The target is a polyketide cyclase/dehydrase/lipid transport protein from Acetobacteraceae.

Target sequence: MPNFPDPRRHIDTQIEIATSPERVWSVLTDTEAYPSWNPFIRKLTGRLEPRQRLTVRLGGGKTDGGMVFHPEVVTVMPGRRLQWIGRLWGVPGLLTGTHDFEITQTGHGTLFRQSEAFAGVLLWFYDVETVRAEFIKMNRALKSRAEAA

Starting binder sequence: SLSLRELFSLEDMDPNDPEFKRKLRETFREIEKEFYKKLREISGKDPELRKQLEKAYKRLKKLFKEVLNRQ

Predicted structure:
């Protein structure tokens, strides 16, 4: 009889941005500006330092129905990586998301990756694949903002 | 499949708010409906998958009870 591990899902997106990694990082980390440009993460407050708790408000289709959660910062590597982890209701095994932004220099500018590893028993019943479209919307908006003179 | 939106609506609620427990119970009823829907879709075709799903549901029910009993 096979083992019965919690389900896992991984969503991975990327976009090429025609500007420097430093510019992409500055747009990503200027979180006070998020409401003006970011269609996915509508608001982000808290310090971007390891072990700090953030408050994140996501767009959720309807204008008044955004989701709010409180992840913990895991990794901050200036110009390169920002990562946080959230556990739904603080309950281990229910639903955990590890959100990752990666910035890599290319010969033509910057590769921006946005990904999330989901794990937990709720994945038997809840579909996270719709999150991919939201990541893509954010990636395109970040590209537009970062490339603007 | 169910969306994550209703799950996260509970993150902002005061656990002592009577509406928190009501919404948490409603959320679990939706999961229960989805569970029985999935059991029907399997309908004897895959007994190992059925057992996996039943174990997942039982564990999820326990986790929801633990959240309900906080406070």
């Amino acid at each position: 009889m096979p083992n019965f591990p919690d389900p896992r899902r991984h969503i991975d997106t990327q976009i090429e941005i025609a500007t420097s990694p430093e510019r992409v990082w500055s747009v990503l980390t200027d979180t006070e500006a998020y409401p003006s440009w970011n269609p996915f993460i509508r608001k982000l407050t808290g310090r971007l330092e390891p072990r700090q708790r953030l408050t994140v408000r996501l767009g959720g289709g309807k204008t008044d129905g955004g989701m709010v959660f409180h992840p913990e910062v895991v990794t901050v590597m200036p110009g390169r990586r920002l990562q946080w982890i959230g556990r739904l209701w603080g309950v281990p095994g229910l639903l955990t998301g590890t959100h990752d932004f990666e910035i890599t220099q290319t010969g033509h500018g910057t590769l921006f990756r946005q990904s999330e590893a989901f794990a937990g028993v709720l994945l038997w019943f809840y579909d996270v694949e719709t999150v991919r479209a939201e990541f893509i919307k954010m990636n395109r908006a970040l590209k537009s903002r970062a490339e603007a003179a | 499949s169910l969306s994550l939106r209703e799950l996260f609506s509970l993150e902002d609620m005061d656990p002592n708010d009577p509406e928190f427990k009501r919404k948490l119970r409603e959320t679990f009823r939706e999961i229960e409906k989805e569970f029985y829907k999935k059991l029907r879709e399997i309908s004897g075709k895959d007994p190992e998958l059925r057992k996996q799903l039943e174990k997942a549901y039982k564990r999820l029910k326990k986790l929801f009870k633990e959240v309900l009993n906080r406070q």

The structures and binding outcomes here are all computer predictions, not lab measurements.

Problem: The first candidate changes the binder by S1R/L2W/L7Y. S1 has no stable partner, L2 touches target Y126, and L7, in helix 1, nestles against target L88, L122 and Y126 while its backbone hydrogen-bonds to W89. Does this undermine what the parent sequence does well?

Solution: Yes, predicted binding weakens, so the parent sequence stays. R1 gains a salt bridge to target D127 and W2 keeps Y126, but Y7 only grazes W89. Tyrosine may be too bulky for the leucine's niche.

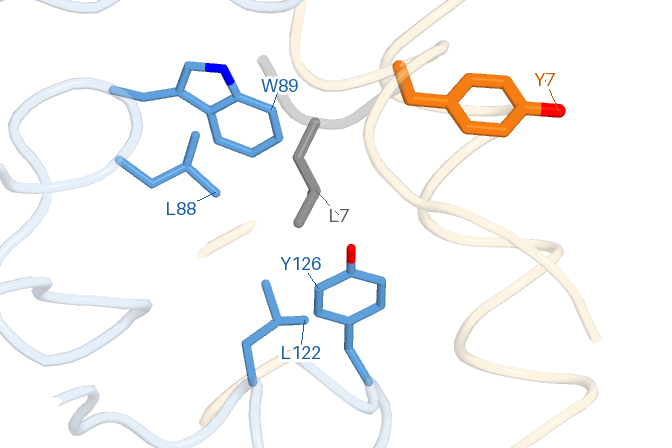
L7Y, with the old side chain in gray, the new one in orange, and target L88, W89, L122 and Y126 in blue. Each close-up shows one of several predicted models, with close polar atoms joined by dashes; a bond that most other predictions lack is treated as absent in the text.

Problem: Binder L4 touches target Y126, L53 in helix 3 touches target F125, and loop residue E11 rests on target W89 and hydrogen-bonds to its backbone. How does L4Y/E11V/L53W fare against the parent sequence?

Solution: It fares far worse in the prediction and is dropped. No reliable binding pose emerges, so contacts cannot explain the loss, although valine lacks glutamate's hydrogen-bonding side chain.

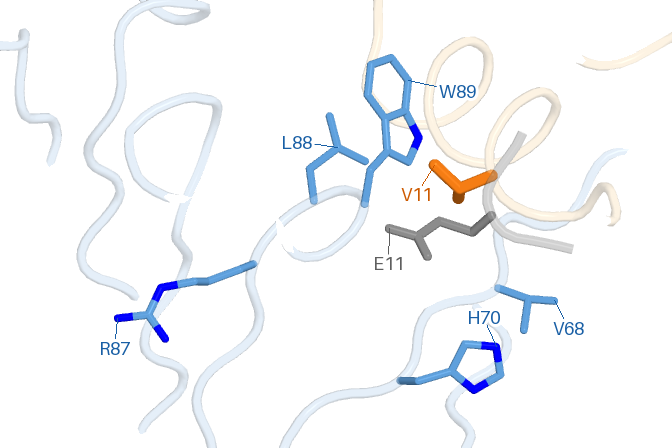
E11V, laid onto the parent sequence's pose, with target V68, H70, R87, L88 and W89.

Problem: Binder L4, E34 in helix 2 and F64 in helix 3 lean on target Y126, F125 and W89, respectively. What is the effect of L4Q/E34D/F64K?

Solution: Strongly unfavourable: modelled binding suffers badly. Q4 moves to target M67 and D34 keeps F125, but K64 lets go of W89, and binder L53 and Y57 lose F125. Making two hydrophobic contact residues polar probably disrupts the packing.

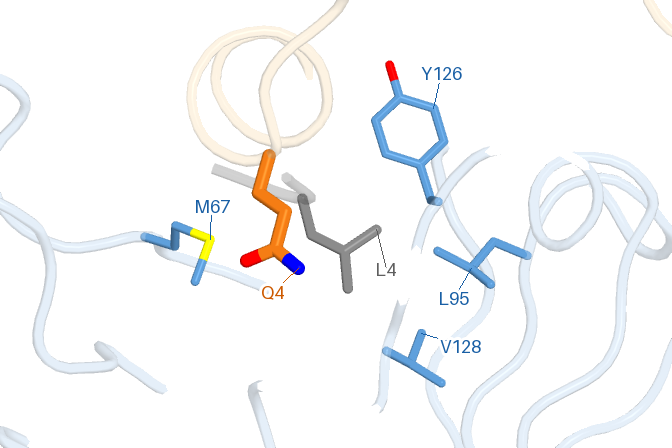
L4Q beside target M67, L95, Y126 and V128.

Problem: S1D/L4I/L53M alters the binder's free first residue and its leucines against target Y126 and F125. Does the binder attach better than before?

Solution: No, it is predicted to attach much less well. D1 finds no partner, I4 shifts to target V128, and M53 shifts to W124. Even these mild leucine replacements may have the wrong shape to hold the original rings.

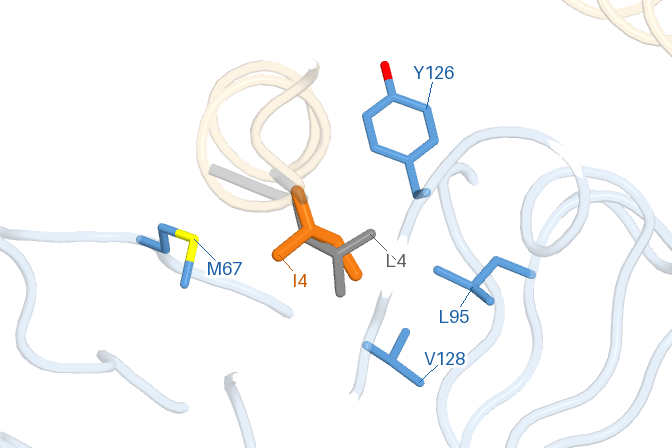
L4I with target M67, L95, Y126 and V128.

Problem: Binder I31 sits against target L122 and F125, Q52 against W124, and R70, in the tail, hydrogen-bonds to the backbone of target W89. Does I31Y/Q52M/R70L improve binding, or is it a liability?

Solution: It is a serious predicted liability. With no trustworthy pose, the cause is uncertain, but tyrosine may crowd position 31, and leucine cannot supply arginine's hydrogen bond.

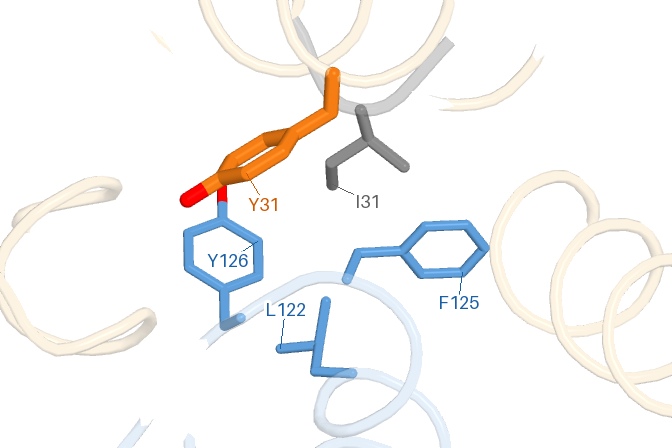
I31Y, laid onto the parent sequence's pose, with target L122, F125 and Y126.

Problem: Binder E11 bonds to the backbone of target W89, Y57 touches target F125, and R59 forms a salt bridge with target D6. With E11A/Y57K/R59Q, is binding tightened or loosened?

Solution: Loosened, by the look of the prediction. A11 still touches target W89 but loses the bond, K57 disengages, and Q59 only brushes target G93 and V121. Binder L7 also loses its bond to W89, so a poorer hold on that tryptophan may contribute.

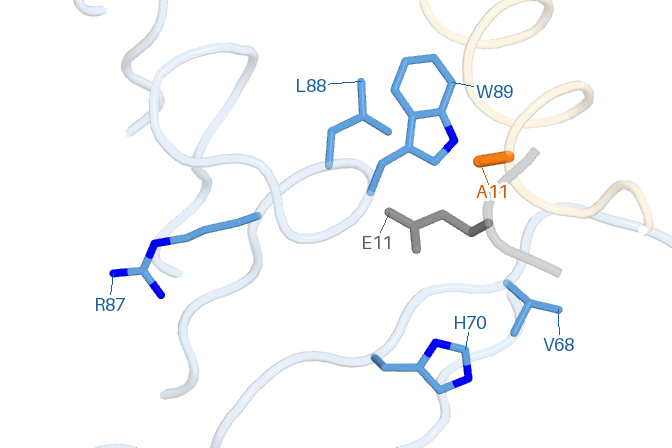
E11A near target V68, H70, R87, L88 and W89.

Problem: Binder L2 and L4 both touch target Y126, while R70 bonds to the backbone of target W89. Does L2F/L4H/R70Q undermine the parent sequence?

Solution: Yes, computed binding declines. F2 keeps target Y126, and H4 hydrogen-bonds to it while reaching M67 and V131. Q70, however, has no lasting contact, a loss that may outweigh those gains.

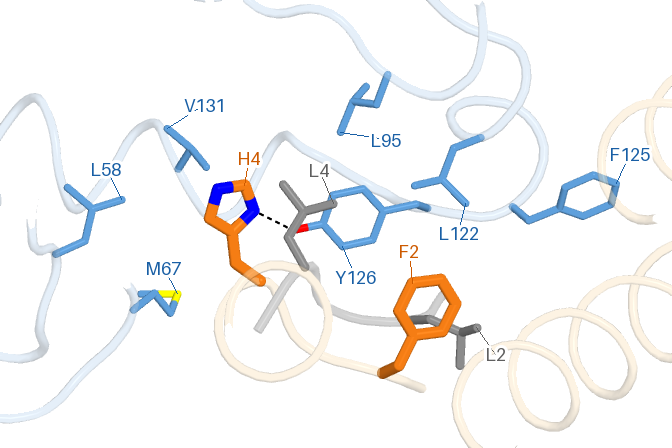
L4H and L2F among target L58, M67, L95, L122, F125, Y126 and V131.

Problem: L4V/L53A/R70N shortens the binder side chains that meet target Y126, F125 and the W89 backbone. How does this candidate fare?

Solution: Far worse, according to the prediction. The binder cannot be placed with confidence, so there are no new contacts to read. The shorter side chains may simply fall short of their partners.

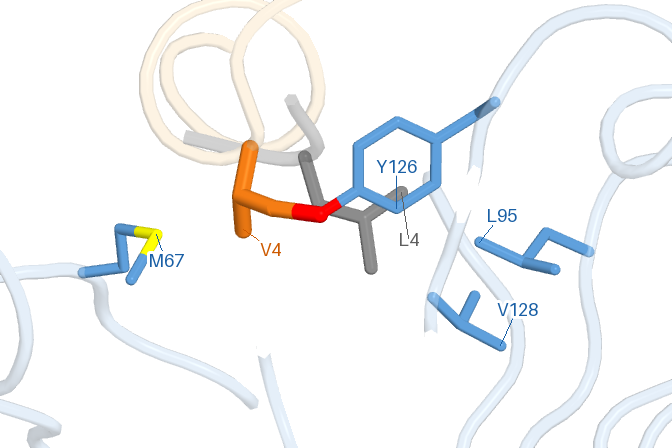
L4V alongside target M67, L95, Y126 and V128.

Problem: Binder L7 lies among target L88, L122 and Y126, F35 meets target F125, and R59 pairs with target D6. How would you characterise the effect of L7M/F35L/R59D?

Solution: Very unfavourable: predicted binding falls sharply, and the starting design remains the parent sequence. The pose is too uncertain to separate the effects of reshaping two hydrophobic contacts and reversing a charge.

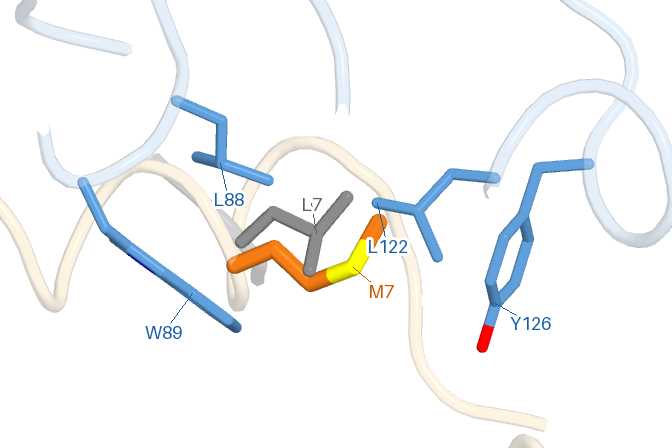
L7M with target L88, W89, L122 and Y126.

Problem: Binder L2 touches target Y126, I31 spans target L122 and F125, and Q52 rests on target W124. After L2I/I31V/Q52E, does the binder attach better?

Solution: No, it is expected to attach less well. I2 keeps target Y126, but V31 loses L122 and E52 trades W124 for F4. Binder L7 also slips off Y126. Thinner packing across this hydrophobic patch is a plausible cause.

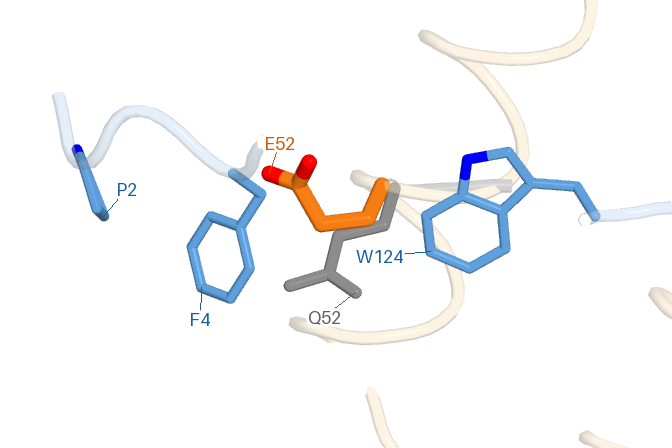
Q52E beside target P2, F4 and W124.

Problem: Binder F35 touches target F125, Q52 touches target W124, and R59 makes the salt bridge to target D6. Is F35Y/Q52R/R59E an improvement or a liability?

Solution: It improves predicted binding and becomes the parent sequence. Y35 and R52 keep their aromatic partners, while E59 settles against target V121, so the salt bridge appears dispensable. Arginine often lies well against tryptophan, which may help, but no single change can take the credit.

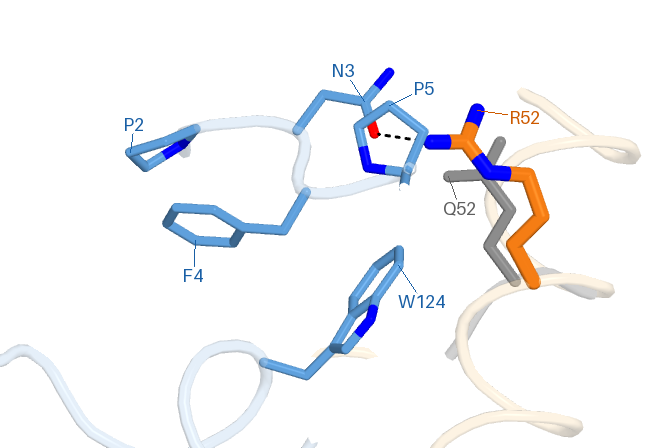
Q52R beside target P2, N3, F4, P5 and W124.

Problem: In the new parent sequence, R5 touches target M67, L53 spans target W124 and F125, and Y57 also meets F125. Does R5L/L53P/Y57F tighten or loosen binding?

Solution: Modelled binding loosens greatly. L5 adds target V131 and F57 keeps F125, but P53 loses contact, and binder L7 releases W89. Proline probably distorts helix 3 where it faces the target's rings.

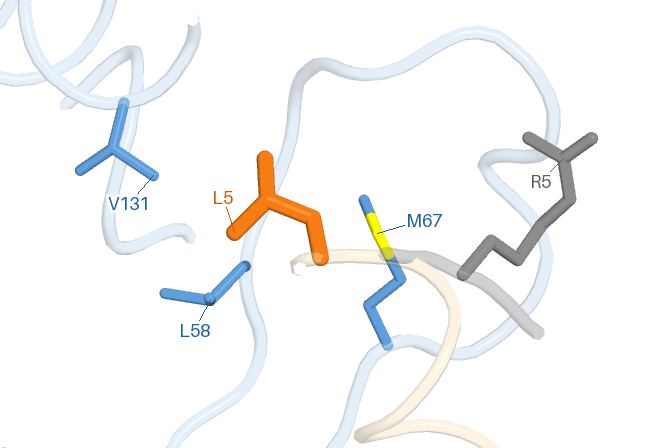
R5L, with the old binder laid onto the new pose, near target L58, M67 and V131.

Problem: Binder L2 touches target Y126, and I31 touches L122 and F125. Binder E11 now meets target V68, F69 and W89, bonding to the W89 backbone. Does L2Y/E11L/I31L undermine this arrangement?

Solution: Yes, predicted binding slips. Y2 disengages, L31 keeps only target L122, and L11 lies against M67, L88 and W89 without the hydrogen bond. Greasy contact may be a poor substitute for that polar link.

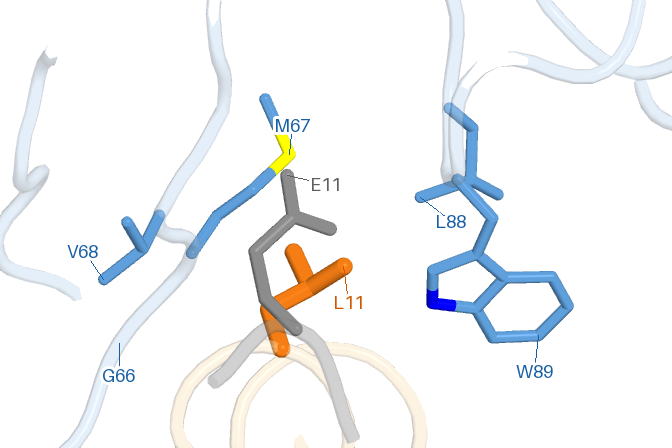
E11L, with the old binder laid onto the new pose, near target G66, M67, V68, L88 and W89.

Problem: Binder L49 in helix 3 touches target W124, while F64 and R70 both engage target W89. How does L49I/F64Q/R70E compare with the parent sequence?

Solution: It is predicted to fare much worse. I49 moves to target M1 and F4, and neither Q64 nor E70 holds on to anything. Removing two supports for W89 at once is a likely cause.

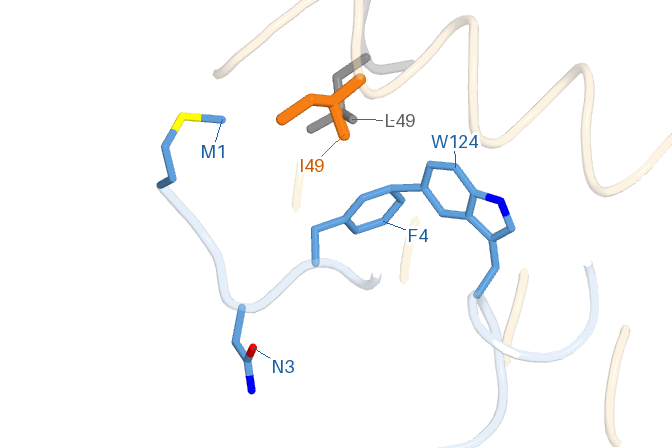
L49I with target M1, N3, F4 and W124.

Problem: Binder L2 rests on target Y126, S3 skims it, and F8 in helix 1 fits against target M67, F69 and L88. What effect does L2M/S3E/F8V have?

Solution: An unfavourable one: computed binding suffers. M2 and E3 only graze target Y126, and V8 keeps M67 and F69 but loses L88. Valine seems too small to cover this patch.

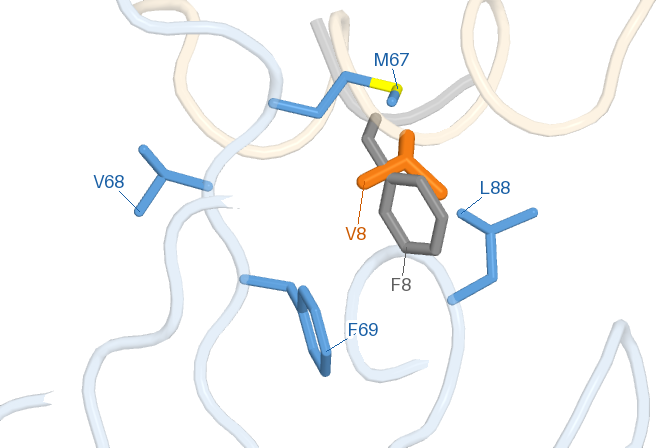
F8V against target M67, V68, F69 and L88.

Problem: Binder L4 now touches target M67 and Y126, with a backbone hydrogen bond to Y126. F8 meets target M67, F69 and L88, and I31 meets target L122 and F125. Does L4W/F8Y/I31V make the binder attach better?

Solution: Yes, it is predicted to attach better, and becomes the parent sequence. W4 keeps the backbone bond and spreads across target F40, L58, M67, V131 and E134. Y8 retains its partners, V31 keeps only F125, and binder R5 gains a salt bridge to target E134. Tryptophan plausibly fills space that leucine leaves empty, though its effect is not isolated. I31V also appears in an earlier losing candidate, so its own contribution is unclear.

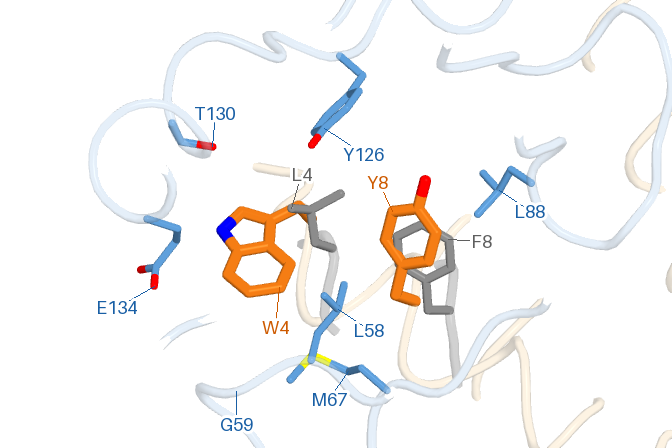
L4W and F8Y among target L58, G59, M67, L88, Y126, T130 and E134.

Problem: Binder R5 touches target G60 and M67, bonds to the G60 backbone and pairs with E134, but sits near the target's positive K137. Binder D12 touches target V68, and L60 meets target V121, L122 and F125. With R5K/D12G/L60V, is binding tightened or loosened?

Solution: Tightened, going by the prediction, and the changes are kept. K5 makes only faint contact, V60 keeps the same partners, and G12 forms a backbone-to-backbone hydrogen bond with target V68. Binder W4 gains a backbone bond to target T130. Glycine's flexibility may let the loop fit more closely, and reduced repulsion from K137 may also help.

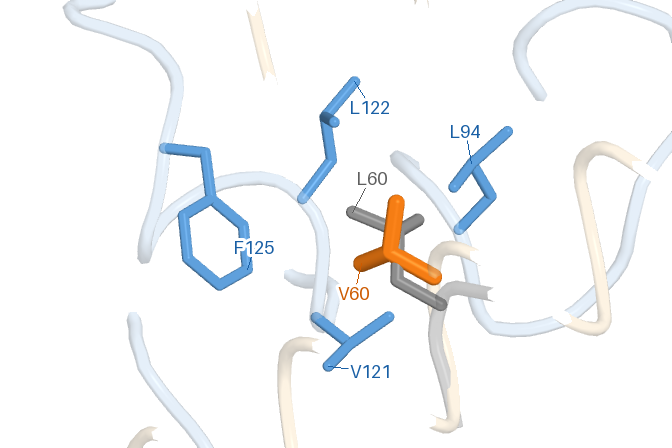
L60V with target L94, V121, L122 and F125.

The best design carries L4W/R5K/F8Y/D12G/I31V/F35Y/Q52R/R59E/L60V and is predicted to bind far better than the start.

Final sequence: SLSWKELYSLEGMDPNDPEFKRKLRETFREVEKEYYKKLREISGKDPELRKRLEKAYKEVKKLFKEVLNRQ

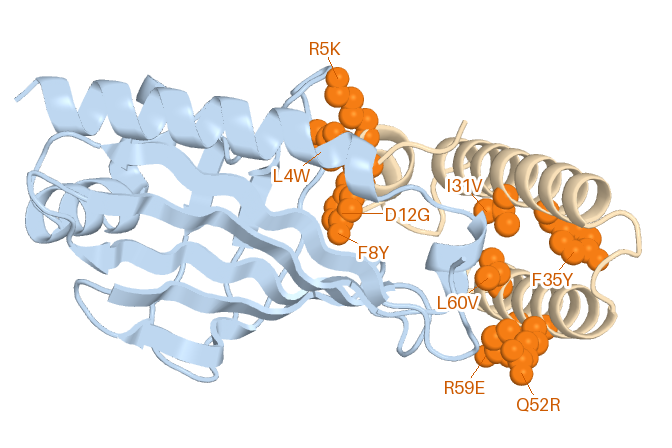
The final complex, with the target in pale blue, the binder in pale orange, and side chains that differ from the start as orange spheres.

What does this target want? Because the changes come in groups, lessons about single positions are inferences, but the predictions favor broad coverage of its hydrophobic surface. In binder helix 1, that means tryptophan at position 4 reaching target F40, L58 and M67, leucine at 7, and an aromatic ring at 8 against target F69 and L88. Binder V31, Y35, R52, L53, Y57 and V60 cover the target helix bearing V121, L122, W124 and F125.

The predictions also favor surrounding target W89, with hydrophobic binder residues such as L7 and F64 against it and E11 and R70 hydrogen-bonding to its backbone. Glycine at binder position 12 suits the backbone pairing with target V68, while a salt bridge to target D6 seems unnecessary.

They argue against polar replacements for binder F64, a small residue at 8, and replacing L2, L7, E11 or R70. Binder L53 is also best left alone, since every candidate that changes it shows a large predicted loss.